Q: The target is a maleylpyruvate isomerase family protein from a Chloroflexota bacterium: MGSRAESLADKFEQAVAEFASTIERIPDEKWSAKGGSEGWTVAGVAQHVSGQFPLEMQYITAAAESKPMPSYSWDDINGMNESRAEKNSSASKADVLRELHEGAASTAAYVRGLSDEQLERTAALALAGGASVSAQQLIEGGVLIDHVLGHMKSLPS

The starting binder is a nanobody, numbered sequentially along its chain: QVQLVESGGGLVQAGGSLRLSCAASGSTFSSFSQGWYRQAPGKQRDFLAVISRTGFTIYADSVKGRFTISRDNAKNTAYLQMNSLKVEDTAVYYCAAGFVFTDLGLYWGQGTQVTVSS

Here is the predicted structure of the unmutated complex.
Amino acid sequence: MGSRAESLADKFEQAVAEFASTIERIPDEKWSAKGGSEGWTVAGVAQHVSGQFPLEMQYITAAAESKPMPSYSWDDINGMNESRAEKNSSASKADVLRELHEGAASTAAYVRGLSDEQLERTAALALAGGASVSAQQLIEGGVLIDHVLGHMKSLPS
Amino acid sequence: QVQLVESGGGLVQAGGSLRLSCAASGSTFSSFSQGWYRQAPGKQRDFLAVISRTGFTIYADSVKGRFTISRDNAKNTAYLQMNSLKVEDTAVYYCAAGFVFTDLGLYWGQGTQVTVSS
Repeated sequence: MGSRAESLADKFEQAVAEFASTIERIPDEKWSAKGGSEGWTVAGVAQHVSGQFPLEMQYITAAAESKPMPSYSWDDINGMNESRAEKNSSASKADVLRELHEGAASTAAYVRGLSDEQLERTAALALAGGASVSAQQLIEGGVLIDHVLGHMKSLPS
Repeated sequence: QVQLVESGGGLVQAGGSLRLSCAASGSTFSSFSQGWYRQAPGKQRDFLAVISRTGFTIYADSVKGRFTISRDNAKNTAYLQMNSLKVEDTAVYYCAAGFVFTDLGLYWGQGTQVTVSS
């Protein structure tokens, strides 16, 4: 029963609910058009968020559970992001929403179960030259909550 | 479109200080994490520092205590204050932006030269 973990999971779930609501309001004619600052279609941006939870969880679990952190370079990350955005440039809204809700549910459940000790655990982040980052930092601004909120602001309306 | 423009580079003697600026054009600066990297001739681009949207910071060990990253959302600008400069700090310095640390390579500036003389 970590009140910090509960608060973080609640913030994440709220961000996801706002993202889902934003997607639902986007007109069909805008969905497959380019629209965001990312240079991808609206569908591609939305799927980038809905499909990223497994990678984001690798970073979070590495810190919280003392597991190996992903060692991707910037070139690796950029290449994966561009490839997925291209492949998903016409992803259906229904598929994105289903993927979003399923991924968010399992991610929120994991975060909600973390102890204060697990939240404070750190791991070396290759993207930051090996600097230590905590699980709480990754959840709030490193990979999870701010990712949803940031990409949401790039979507139409 | 987001464009990042670095400024503040130049020639400085060892032990001196410089402040780099990264001005962002576009409407989403307050949503970004802002990072700084550098690249010396013949070397890979090295991470220096990042500041999240909400203000928490991470520094590479090589610059901890000497460099300070900050941001001014009202001016759409991030800063890198570099103190106690050493000859090995000579490099082209790049700012980068993304929404989170795994997105920092979304945008890059063109770079600004910093040269530290002994």

Where do they meet?

A: The binder's CDR3 lies against target residues G142, V143, H147 and H151 and reaches L125, while CDR2 sits beside the target's Q137, G141 and D146. Every structure and binding verdict here comes from computation, with nothing measured.

Q: The first design carries R53I and G105K. Binder R53 forms a salt bridge with target D146, and G105 grazes target W74 and N78. Do the mutations strengthen or weaken the complex?

A: They are predicted to strengthen it, so this becomes the parent, the best design so far and the base for further mutations. The pose shifts: I53 rests against target D146 and L149, and binder S52 and T54 now hydrogen-bond to D146. K105 bonds to the target's E38 backbone and pairs with its E82. Either mutation could be responsible.

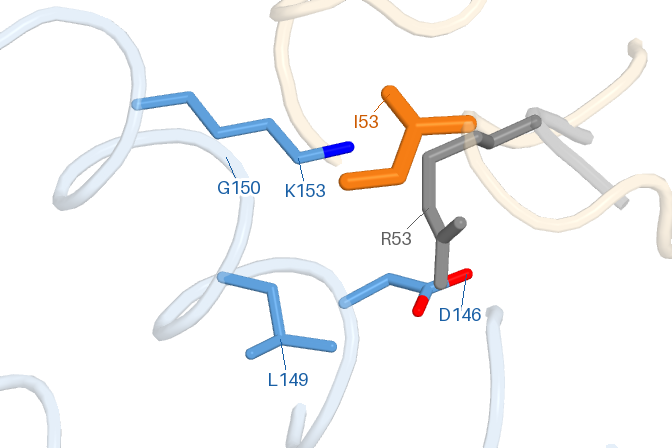
R53I near target D146 and L149, with the old side chain gray, the new one orange and target residues blue. Only one of the repeated predictions is pictured each time, with dashes for its possible hydrogen bonds; the text counts only contacts that most of the models share.

Q: Binder F32 lies against target S37, and L104 against target W74. Would F32G with L104F hurt the binder's grip?

A: Yes, binding is expected to weaken. G32 has no stable contact, and F104 trades W74 for target E38 and W40. Losing one ring or accommodating the other could be the cost.

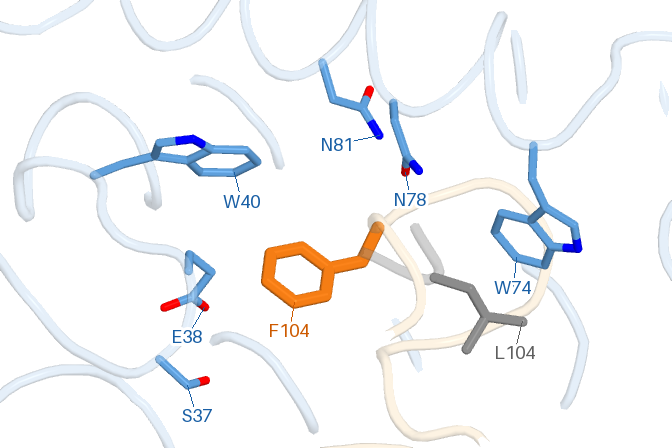
L104F among target E38, W40, W74 and N78.

Q: Binder V100 nestles among target G142, V143, D146 and H147. What happens to binding with V100I?

A: It deteriorates in the prediction. I100 keeps only G142, and neighbouring binder F101 loses its backbone hydrogen bond to that glycine. The space seems too snug for an extra carbon, which may push the loop out of place.

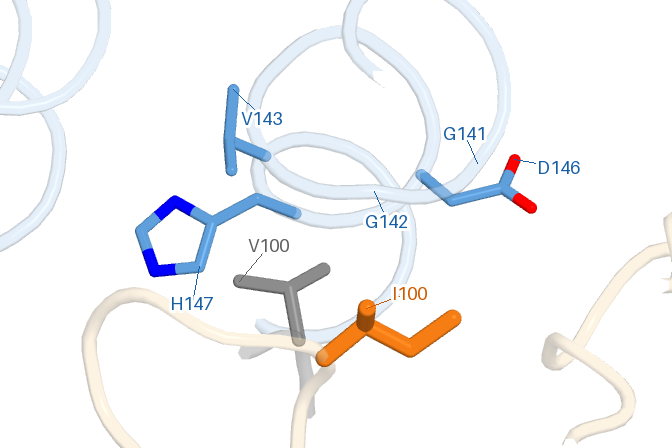
V100I beside target G142, V143, D146 and H147.

Q: Binder S52 hydrogen-bonds to target D146, while F99 covers target E38, G150, H151 and S154. Rank S52R plus F99L against the parent: which binds more strongly?

A: The parent, by a large predicted margin. R52 makes a salt bridge with D146 and presses on target G141 and G142, but L99 retains only E38, and binder F101 loses its backbone bond. Arginine may crowd CDR3 while leucine leaves the helix uncovered.

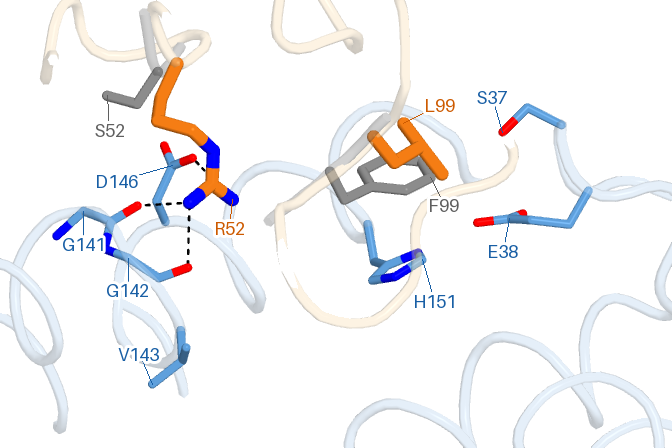
S52R and F99L with target E38, G142, D146 and H151.

Q: With binder F99 on that same patch and V100 between target G142 and H147, is F99L plus V100Q an improvement or a regression?

A: A regression, as modelled. L99 holds only target E38 and H151, and Q100 only H147. Both lose packing, and glutamine is probably too long and polar here, though their effects cannot be separated.

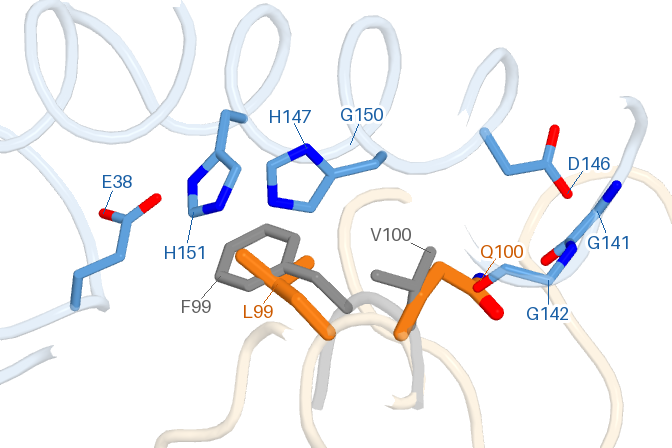
F99L and V100Q facing target E38, H147 and H151.

Q: Binder I53 leans on target D146 and L149, and V100 fills its niche by target G142. Tell me whether I53A with V100S gains or loses affinity.

A: It loses predicted affinity. A53 hardly reaches D146, and S100 touches only target H147. Binder F101 also slips off target L127 and A128. The smaller side chains probably leave gaps.

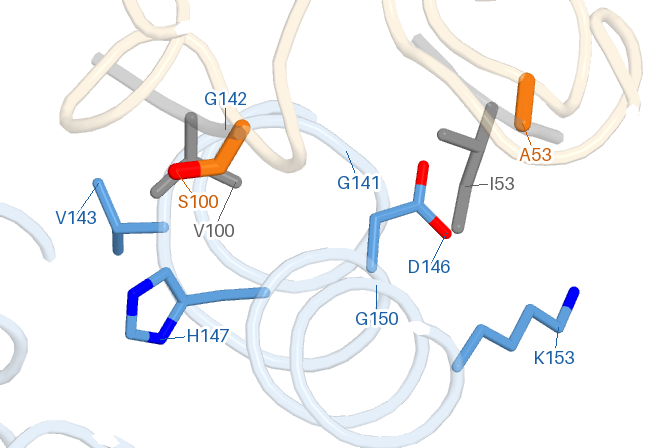
I53A and V100S near target G142, D146 and H147.

Q: Starting again from binder I53 on target D146 and L149, and F99 around target H151, does I53K with F99T strengthen or weaken the complex?

A: It weakens the modelled complex greatly. K53 touches D146 without forming a salt bridge and gives up L149, while T99 only skims H151. Lost hydrophobic coverage at either position is a plausible cause.

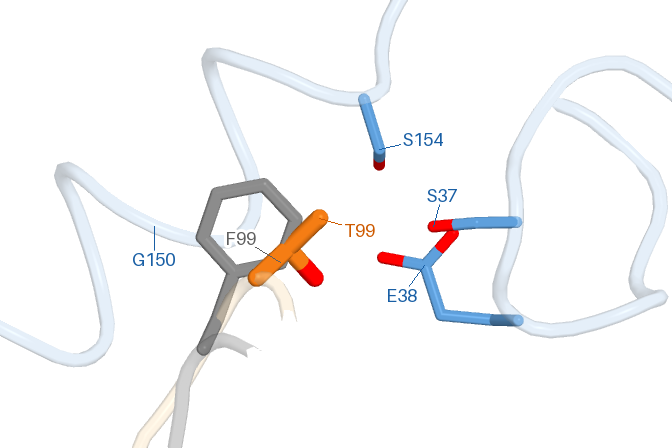
F99T near target E38, G150 and S154, with the old binder laid onto the new pose.

Q: Binder T54 touches target D146 and hydrogen-bonds to it. Would T54S hurt the grip?

A: No, it is predicted to improve it, and this design becomes the parent. S54 bonds to D146 through both its hydroxyl and its backbone. Dropping the methyl group may let the loop settle around the carboxylate.

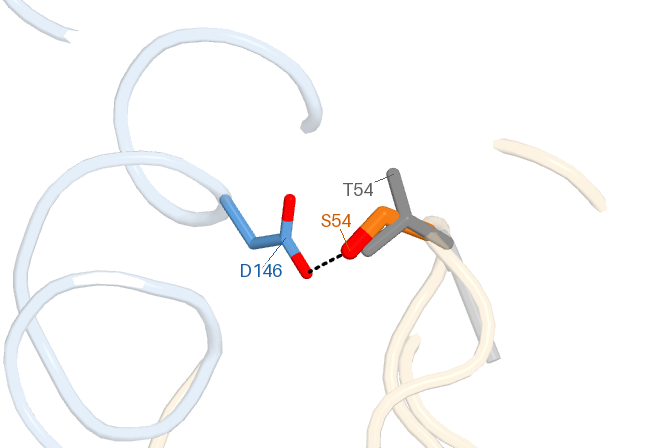
T54S beside target D146.

Q: Binder S52 sits against target G141 and also bonds to D146. What happens with S52G?

A: Predicted binding stays about level, so the parent keeps serine. G52 makes little contact, but the backbone of binder I53 picks up a hydrogen bond to D146, perhaps making up for the missing hydroxyl.

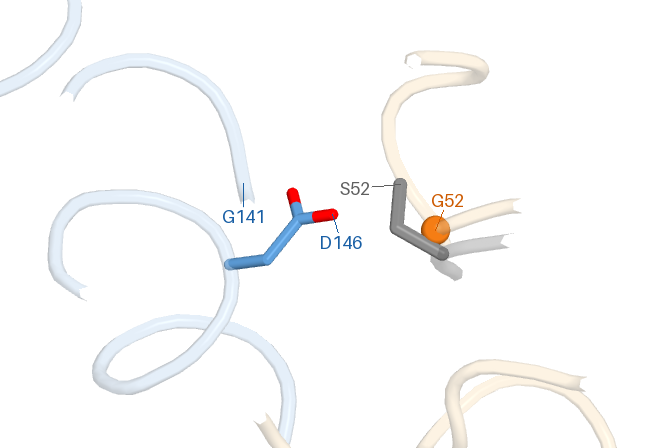
S52G next to target G141 and D146.

Q: Binder F101 contacts target L125, L127 and A128 and bonds backbone to backbone with G142. Binder D103 hydrogen-bonds to target H48, H147 and H151. How does F101M plus D103E rank against the parent?

A: They look equivalent in the predictions, and the parent stays. M101 loses L127 but keeps the other partners and the backbone bond, while E103 still reaches the histidines. Flexible methionine and a longer acid seem to preserve the essential chemistry.

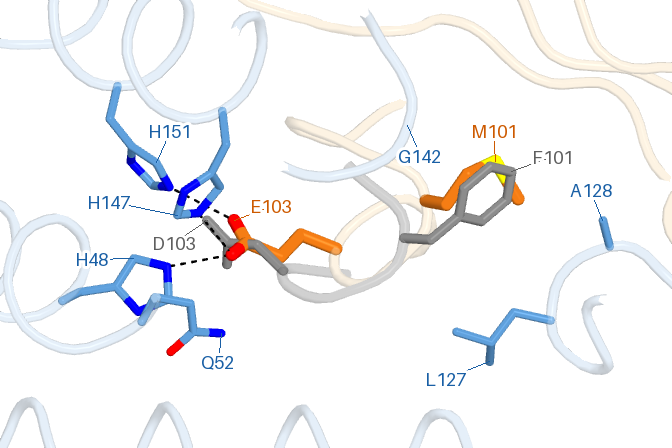
F101M and D103E with target H48, A128, G142, H147 and H151.

Q: Binder V100 and F101 both meet target G142, one extending toward H147 and the other toward L125. Is V100I with F101L an improvement or a regression?

A: A large computed regression. I100 again touches only G142. L101 meets target L125, G142 and V143 but loses L127, A128 and the backbone bond. V100I was unfavorable alone, and leucine may compound the poor fit.

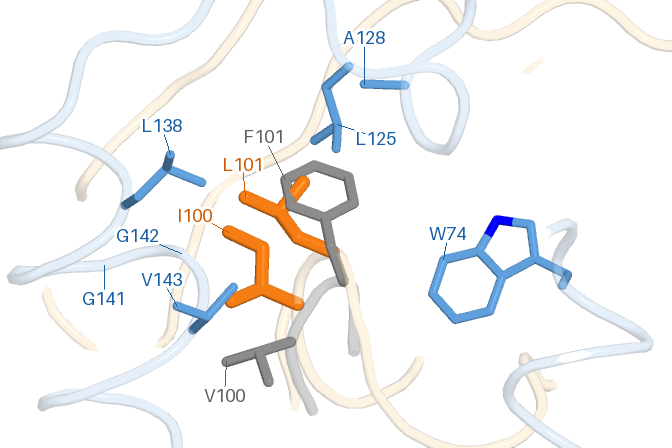
V100I and F101L among target L125, A128, G142 and V143.

Q: Binder F101 occupies the hollow by target L125, L127 and A128, and L106 lies on target W74. Does F101W with L106I gain or lose affinity?

A: It is predicted to lose a great deal. I106 still touches W74. W101 reaches target W74 and L138 but gives up L127, A128 and the bond to G142. The contacts suggest the larger ring displaces the backbone, although I106 may contribute.

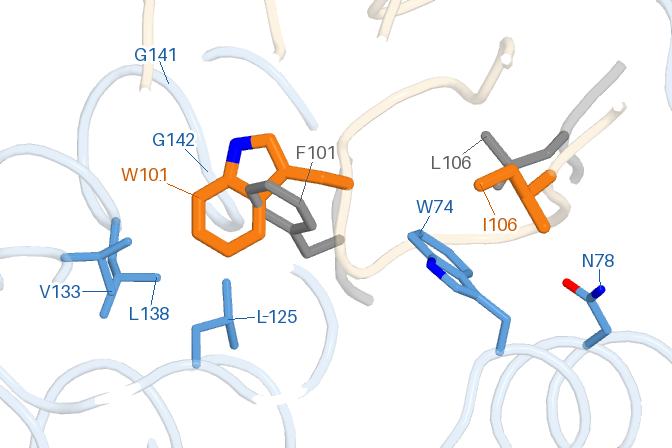
F101W and L106I near target W74, L125, L138 and G142.

Q: Binder L104 touches target W74 and L127, and its backbone bonds to target N78. Does L104G, together with F101L in the L125 hollow, strengthen or weaken the complex?

A: It weakens it, by the prediction. L101 retains only target L125 and G142, without the backbone bond, and G104 merely brushes the surface. Reduced packing or a floppier loop could explain it.

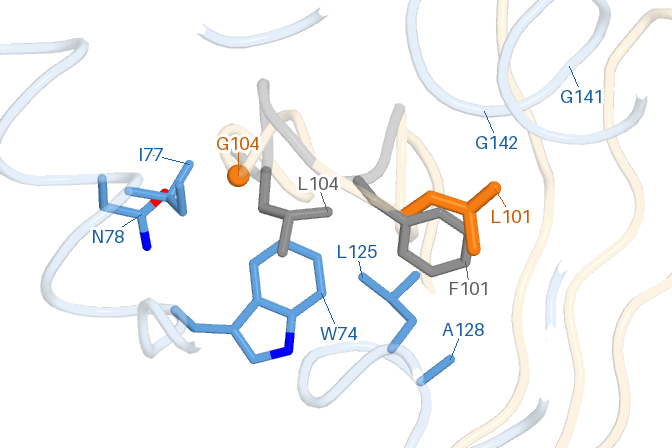
F101L and L104G with target W74, N78, L125 and G142.

Q: Binder F56 only grazes target E140 and G141, while L104 has those contacts with W74, L127 and N78. Would F56V with L104S hurt the grip?

A: No, the modelled grip improves, making this the parent. V56 tucks against target Q137, E140 and G141, and S104 hydrogen-bonds to N78, although binder Y37 and W108 leave target W74. The compact valine, the new hydroxyl or both may account for the gain.

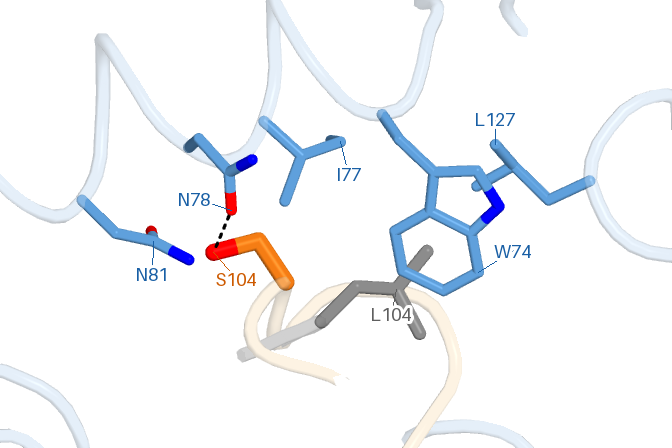
L104S beside target W74, N78 and L127.

Q: Binder S30 scarcely reaches target K153, and S52 contacts target G141 and D146. What happens with S30W and S52R?

A: Predicted binding deteriorates sharply. No reliable bound arrangement emerges, so contacts cannot explain it. Both designs containing S52R fare badly, which hints at crowding, but neither isolates that mutation.

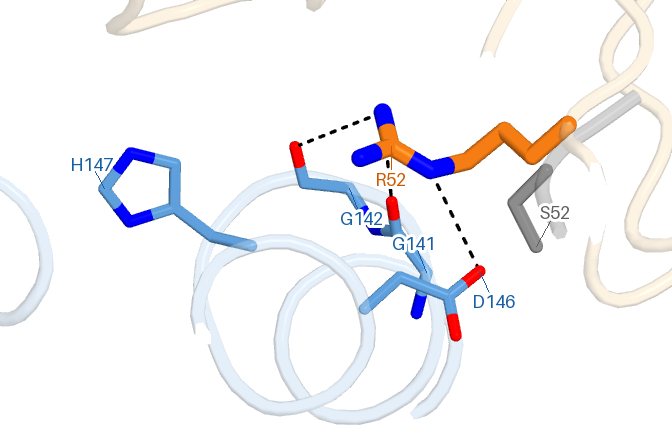
S52R near target G141, G142 and D146.

Q: Binder V56 fits against target Q137, E140 and G141, and F99 against target G150, H151 and S154. Which binds more strongly, V56L plus F99W or the parent?

A: The parent is predicted to be far stronger. L56 keeps only G141, whereas W99 preserves the old contacts and adds target E38. Either larger side chain may fit poorly, but the contacts do not explain so large a drop.

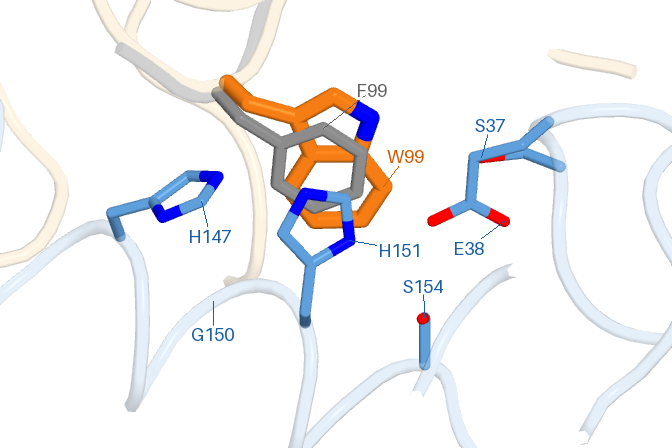
F99W facing target E38, G150, H151 and S154.

Q: Binder F101 now touches target W74, L125, L127, A128 and G142. Tell me whether F101L alone gains or loses affinity.

A: It loses computed affinity. L101 keeps the backbone bond to G142 but packs only against L125. That bond is apparently not enough without a side chain that fills the hollow.

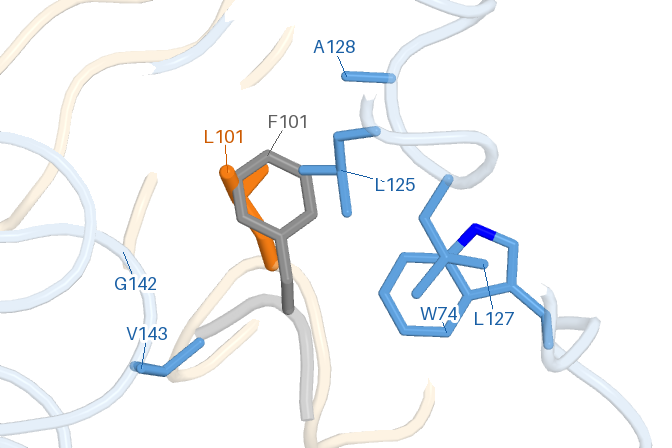
F101L among target W74, L125, L127, A128 and G142.

Q: Which design is best overall?

A: The one carrying R53I, T54S, F56V, L104S and G105K. It is predicted to bind far better than the start, with a confidently modelled interface.

Its sequence is: QVQLVESGGGLVQAGGSLRLSCAASGSTFSSFSQGWYRQAPGKQRDFLAVISISGVTIYADSVKGRFTISRDNAKNTAYLQMNSLKVEDTAVYYCAAGFVFTDSKLYWGQGTQVTVSS

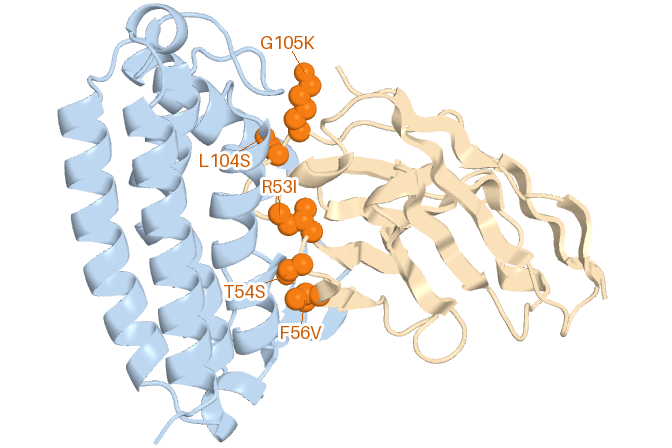
The whole final complex, with the target pale blue, the binder pale orange and side chains that differ from the start as orange spheres.

Q: What does this target want from a binder?

A: The predictions favor a closely fitted CDR3. That means phenylalanine at 99 against target G150 and H151, valine at 100 beside target V143 and H147, and phenylalanine at 101 in the L125 hollow, its backbone bonded to target G142. An acid at 103 engages target H48, H147 and H151. Methionine at 101 and glutamate at 103 are tolerated together.

In CDR2, they favor small hydrogen-bond donors at 52 and 54 around target D146, with the clearest evidence for serine at 54. Isoleucine at 53, valine at 56, serine at 104 and lysine at 105 also belong to the best design, but they arrived in pairs, and the lysine's early contacts do not persist in the final model.

The predictions argue against enlarging binder V100 to isoleucine or swapping F101 for leucine. Less certainly, since other mutations came along, they disfavor arginine at 52, polar residues at 100, tryptophan at 101, and leucine, threonine or tryptophan at 99. Fit appears to matter more here than added bulk or a salt bridge to target D146.